# Shaping a minibinder against a ubiquitin Mut7-C domain-containing protein

An isoleucine stands out in the C-terminal loop of the target, a lone hydrophobic side chain between an arginine and a short tail of serine and glycines. The target is a ubiquitin Mut7-C domain-containing protein from *Eubacterium*, possibly a single domain of it, and the binder is a 75-residue minibinder. Every structure and outcome described here is computed from models of the complex, and none is measured.

Target sequence: MNKEDDMHVSIYPRGSLEKYFGFEKETALEVPEDLTVEALFKVIGFEWESCTSFGFAAVNGKRVCINSPLKAGDVVKIYPRISGG

Starting binder: DPPRIPLKKIVIEDKGTGIYLEIDMFIEGGKYVALLFLASYNQDDKFEPVMRAYVPFDTEKDMLAYVKMILNNYQ

Modelled complex:
């Protein structure tokens, strides 16, 4: 991957999702340009389709669908599903 | 149908996160209930529902522990 084509995004798993990522805080990543949220998840190895705790993703404080595009400087927050007790 | 006995309502609204969370707690049908409503801004800047849940518990202690977890997930 060409370093000049990379962009920086941040990812921030929330609450019960932290156990799937090995980190608890906002983490900056260097990723290819023209990524989607879905592609970002694949890069970091997050299996959202099989994760019953996954609720939704938000980019810069706005809820997005999985195919939404990302740009340099974006902050992706990942929120859990509301589960019954 | 037995009436709903209100207990407490928590509303969290944070413009910095774009999250609205409402937790309505009451007794209904012999259970302690947490009724959850989560909404957020979408990409068109419209504020819309994301998730709802009706969660019954046998005890108030269990309901409050659940509510604490929910607050931790979305604050």
């Amino acid at each position: 991957m060409n370093k000049e084509d990379d962009m920086h995004v941040s990812i921030y798993p929330r609450g019960s999702l932290e156990k799937y990522f090995g980190f608890e805080k906002e983490t900056a990543l260097e990723v290819p340009e023209d990524l989607t949220v879905e592609a970002l998840f694949k890069v970091i190895g997050f299996e959202w389709e099989s994760c019953t705790s996954f609720g939704f993703a938000a980019v810069n404080g706005k809820r997005v669908c999985i195919n939404s595009p990302l740009k340099a400087g974006d902050v992706v927050k990942i929120y859990p599903r509301i589960s019954g007790g | 149908d037995p009436p709903r006995i209100p207990l407490k309502k928590i509303v969290i609204e944070d413009k910095g996160t774009g999250i609205y969370l409402e937790i309505d707690m009451f007794i209904e049908g012999g259970k302690y209930v947490a009724l959850l409503f989560l909404a957020s801004y979408n990409q068109d800047d419209k504020f819309e529902p994301v998730m709802r849940a009706y969660v019954p518990f046998d005890t108030e202690k269990d309901m409050l522990a659940y509510v604490k977890m929910i607050l931790n997930n979305y604050q």

Each mutant is made from the current lead and compared with it. The first lead is the starting binder, which cannot be placed reliably on the target.

## 1. N42D/A53K/N73Q

This mutant adds an acid to the binder's third strand and a base to its fourth, and lengthens an amide in its helix. The original residues have no assignable contacts. It is predicted to bind worse. Its placement is also uncertain, so no contact explains the loss and no single substitution can be blamed.

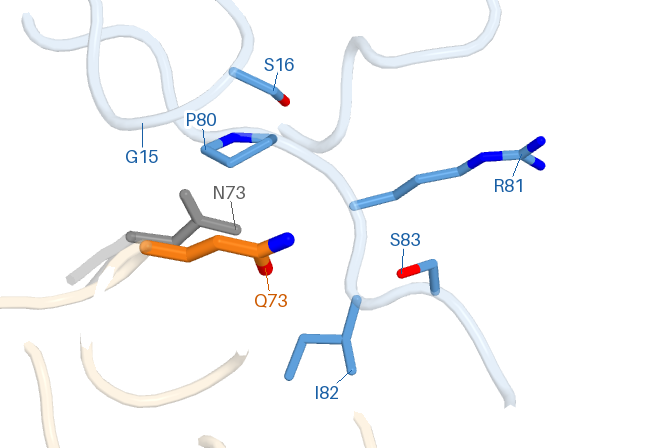
N73Q with target residues G15, S16 and P80 to S83, showing the old side chain in gray, the new one in orange and the target's residues in blue. Dashes in these pictures mark polar contacts in a single prediction; the text counts only contacts that most of the models share.

## 2. S40V

Binder S40, on the third strand and without a known partner, trades its hydroxyl for a branched hydrocarbon. The substitution is predicted to be tolerated, with no real gain, and is not kept. Valine generally suits strands, but here it does not establish a defined binding mode.

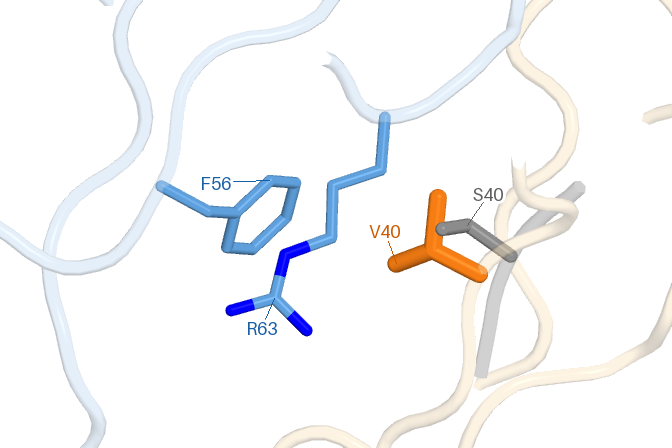
S40V with target residues F56 and R63.

## 3. I19A/E48Y/V55Y

The binder's second strand loses bulk at I19, while its fourth gains two tyrosines. What the old side chains touch is unknown. The mutant is inferior by the score, and its complex is too uncertain to show why.

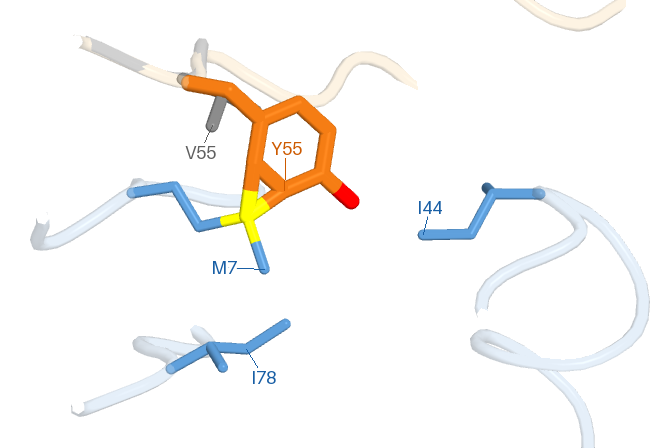
V55Y with target residues M7, I44 and I78, the old binder superimposed on the new pose.

## 4. S40N

Binder S40, still without assignable contacts, becomes a larger polar residue. Predicted binding is weaker. No dependable interface emerges, although asparagine's generally poor fit to strands may contribute.

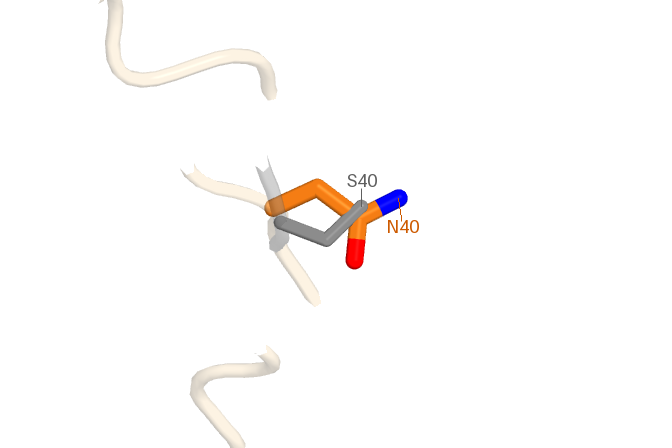
S40N, with the old binder laid over the new pose and no target residue near enough to draw.

## 5. D45T

Threonine removes the negative charge of D45, a residue on the binder's fourth strand whose partners are unresolved. The change is predicted to be damaging. A lost electrostatic attraction is conceivable, but neither model is firm enough to show one.

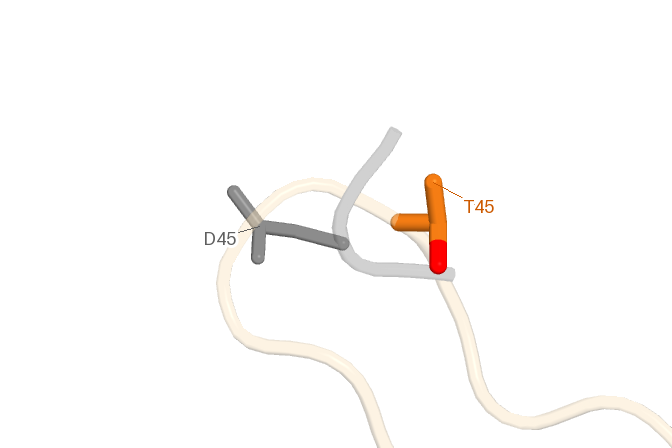
D45T, with the old binder superimposed on the new pose and no target residue in range.

## 6. Y66M

In the binder's helix, Y66, with no contacts yet established, gives way to flexible methionine. This mutant is predicted to bind more weakly. The ring or its hydroxyl may matter, though the unsettled placement leaves the cause open.

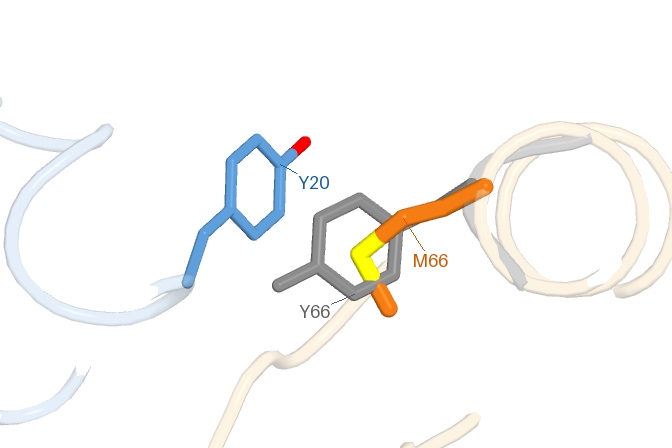
Y66M with target Y20, the old binder laid over the new pose.

## 7. P49Q

Glutamine replaces P49 on the binder's fourth strand, freeing the backbone at a position with no known target contact. The mutant is inferior by the score, and there is again no reliable interface to interpret. The starting binder remains the current lead.

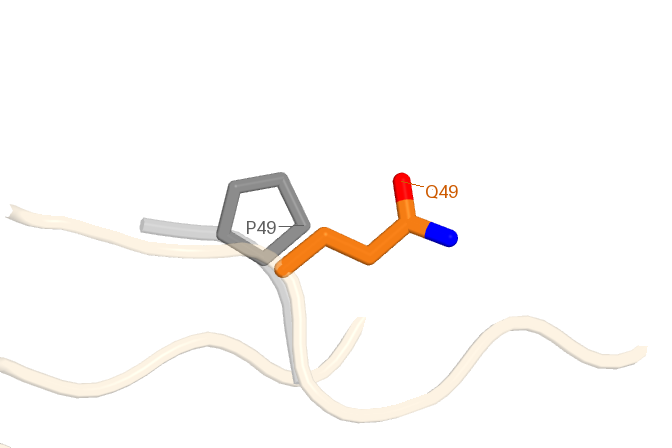
P49Q, with no target residue close enough to show.

## 8. M51D

Binder M51, also on the fourth strand and without a defined partner, exchanges a long hydrophobic side chain for a short acidic one. The mutant is predicted to bind far more tightly and becomes the current lead.

The binder now takes a well-defined position, in which D51 lies against target I82 and hydrogen-bonds to its backbone. A carboxylate can accept a strong hydrogen bond from an exposed backbone amide, as methionine cannot, and this probably helps fix the target's C-terminal loop against the binder.

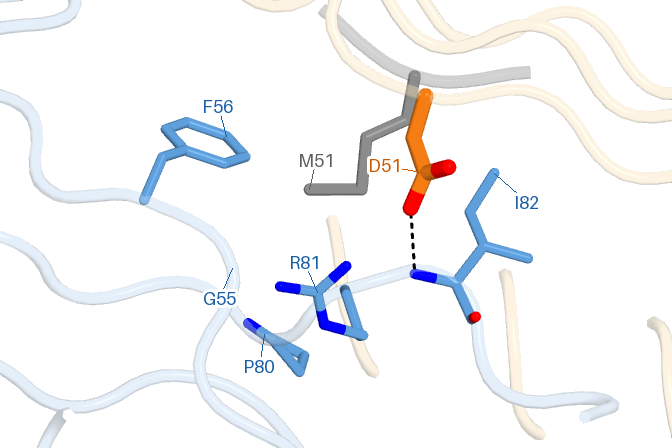
M51D with target residues G55, F56, P80, R81 and I82.

## 9. Y41M

Methionine replaces Y41, a third-strand binder residue whose backbone hydrogen-bonds to that of target R63. The substitution is predicted to be advantageous and joins D51 in the current lead.

The backbone bond persists while its surroundings shift. Binder S40 now meets target F56. Binder Q43 leaves target V64 and S68 to rest against K62 and bond to the backbone of R63, and binder E48 loses its salt bridge to R63. The benefit therefore seems indirect, perhaps a better seating of the strand once the ring is gone.

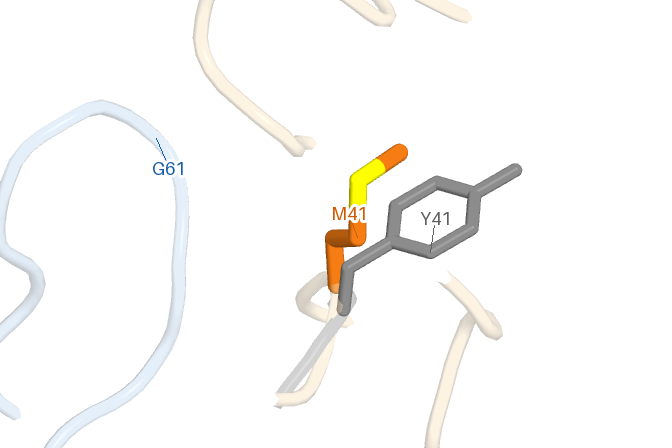
Y41M with target G61.

## 10. Q75L

The binder's last residue, Q75, only grazes target R14 and here becomes leucine. Predicted binding is essentially unchanged, and the current lead stays. Leucine is just as peripheral, and the salt bridge between binder E48 and target R63 returns without evident benefit, which suggests that this pair contributes little.

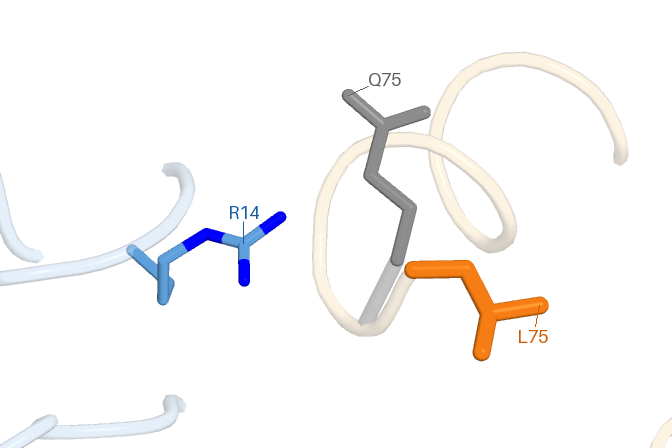
Q75L with target R14.

## 11. G18Y/I19W/N72E

Two large aromatics enter the binder's second strand, where G18 skims target G61 and I19 nestles against target F56 and Y79. In the helix, N72, whose backbone bonds to target R14, becomes an acid. The mutant is predicted to bind far worse and no longer has a dependable placement. Crowding beside the target's two rings is a plausible cause, but the three substitutions cannot be separated.

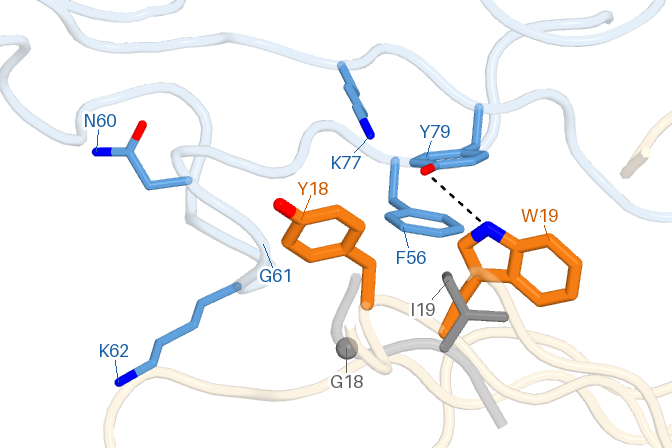
G18Y and I19W with target residues including F56, G61, K77 and Y79.

## 12. M41S/D51Y/Q75W

These substitutions alter binder M41, which pairs with the backbone of target R63; D51, which bonds to target I82; and Q75, at the fringe of target R14. Together they are predicted to be severely damaging, and the defined binding mode disappears. Loss of the aspartate is the leading suspect, given mutant 8, although the other two changes may contribute.

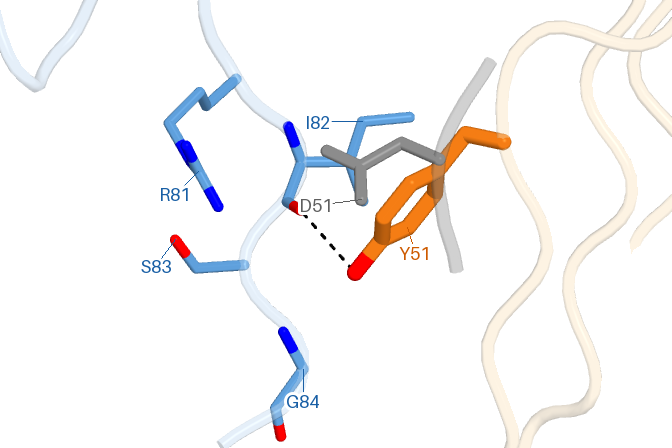
D51Y with target residues R81, I82, S83 and G84.

## 13. T17A/P49W/D51W

Alanine replaces binder T17, a loop residue in faint contact with target G61, K77 and Y79. Tryptophans replace P49, which just reaches target R63, and D51, the hydrogen-bond partner of target I82. By the score, the mutant is far inferior.

Binder A17 and W49 remain marginal, while W51 lies against target R81 and I82 without the hydrogen bond. Binder A53 loses contact with I82. In the helix, N72 loses its bond to target R14, and N73 trades contact with target G15 for a bond to the backbone of S16. Bulk at position 51 appears to be a poor replacement for a specific polar bond, though its effect is not isolated.

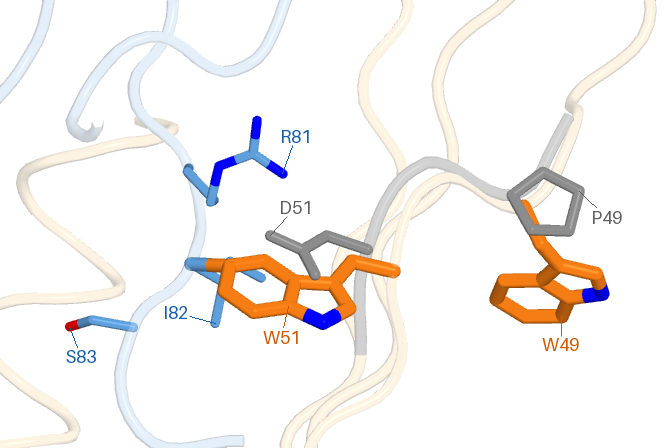
D51W and P49W with target residues R81, I82 and S83.

## 14. T17H

Binder T17 now changes alone, bringing an imidazole ring to its light contacts with target G61, K77 and Y79. Histidine is predicted to be tolerated but brings no advantage and is not retained. It brushes the same three residues, apparently too loosely to matter.

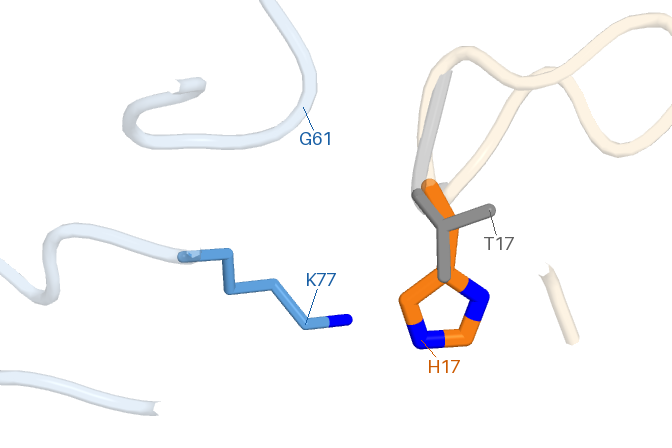
T17H with target residues G61 and K77.

## 15. T17M

The same loosely engaged threonine becomes methionine. This mutant is predicted to bind about as well as the current lead, which stays. M17 skims target R14, G61 and Y79, while binder N73 gains a bond to the backbone of target S16 and binder N72 loses its bond to R14. Position 17 behaves like a rim position with little chemical preference.

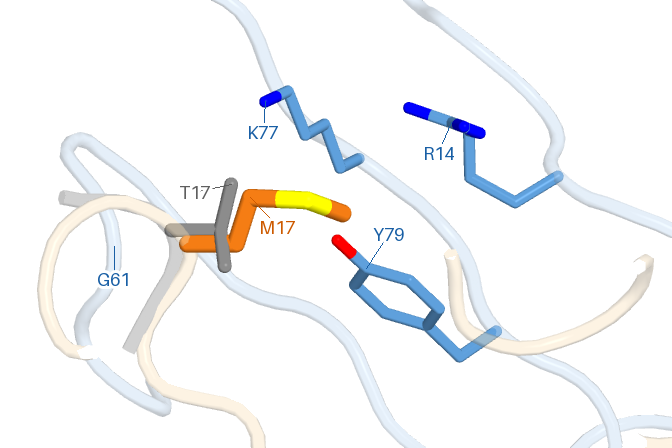
T17M with target residues R14, G61, K77 and Y79.

## 16. S40V/V50F/I70N

Binder S40 and V50, on the third and fourth strands, both rest against target F56 and R63, and become valine and phenylalanine. In the helix, I70, which scarcely reaches target I82, turns polar. The mutant is predicted to bind better, and all three substitutions pass into the current lead.

V40 keeps the contact with F56 but not R63, whereas F50 keeps both and extends to target G55. N70 stays peripheral, and the helix again exchanges the bond from N72 to target R14 for one from N73 to target S16. Better nonpolar coverage of F56 is a likely explanation, with the neighbouring glycine leaving room for a ring. No substitution can take sole credit: S40V alone is neutral in mutant 2, but that binder has no settled placement.

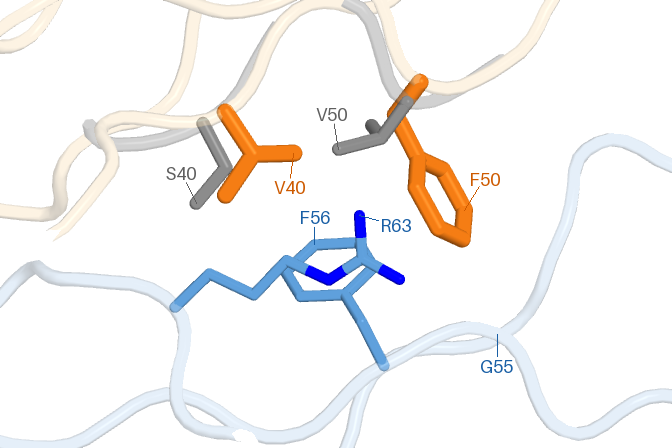
V50F and S40V with target residues G55, F56 and R63.

## 17. G16E

Binder G16, a loop residue in glancing contact with target G61, acquires an acidic side chain. The result is level with the current lead by the score and is not carried forward. Glutamate makes the same slight contact and finds no charged partner, so it probably remains in solvent.

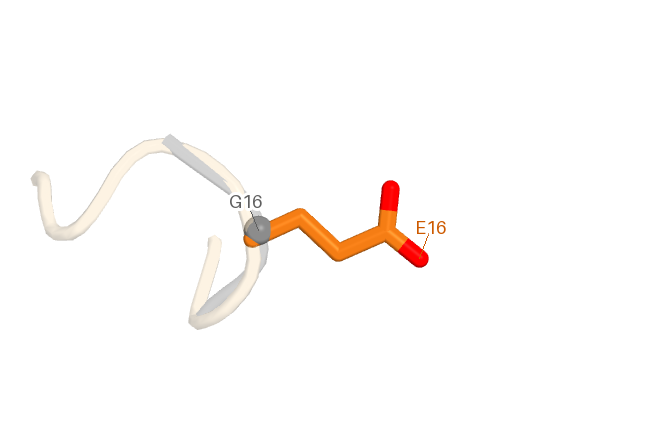
G16E, with no target residue within drawing distance.

## 18. L38D

Aspartate replaces L38, which extends from the binder's third strand to press against target I82. The mutant is predicted to bind far more weakly and cannot be positioned with confidence. The substitution probably removes a hydrophobic contact and leaves a charge where water cannot easily reach it. Unlike D51, this aspartate may have no backbone amide to bond with.

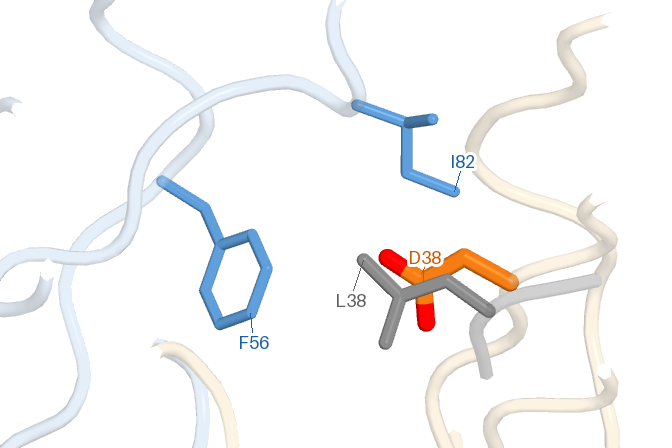
L38D with target residues F56 and I82.

## What the target wants from a binder

The best design of the series is mutant 16, which carries S40V/Y41M/V50F/M51D/I70N. Its interface is modelled with confidence, and it is predicted to bind far better than the starting binder.

Final sequence: DPPRIPLKKIVIEDKGTGIYLEIDMFIEGGKYVALLFLAVMNQDDKFEPFDRAYVPFDTEKDMLAYVKMNLNNYQ

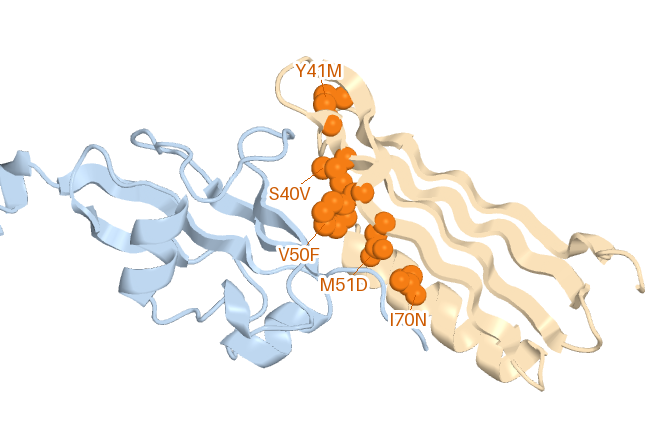
The whole final complex, with the target in pale blue, the binder in pale orange and the side chains that differ from the start as orange spheres.

The predictions favor recognizing target I82 through both its side chain and its backbone. Binder L36, L38 and A53 supply nonpolar surface, while aspartate at position 51 supplies a hydrogen bond. Two binder tyrosines extend the hold on this loop: Y74 lies against target Y79, P80 and I82 and bonds to the backbone from P80 to I82, and Y66 bonds to the backbone of S83 and covers G85. Binder V55 meets target G84.

Around target F56, the models favor hydrophobic binder residues: isoleucine at 19, valine at 40 and phenylalanine at 50. Polar contacts border this patch. Binder M41, preferred to tyrosine, pairs its backbone with that of target R63, Q43 bonds to the same backbone, and D45 forms a salt bridge with target K62. At another edge, binder N73 and Q75 engage target R14 to S16.

The predictions argue against a charge at binder position 38 and, less certainly because the changes come in combination, against large aromatics at 18, 19 or 51. The single substitutions at peripheral positions 16, 17 and 75 make little difference. What the models favor most is nonpolar cover for the target's hydrophobic side chains, with polar groups placed where its backbone offers a partner.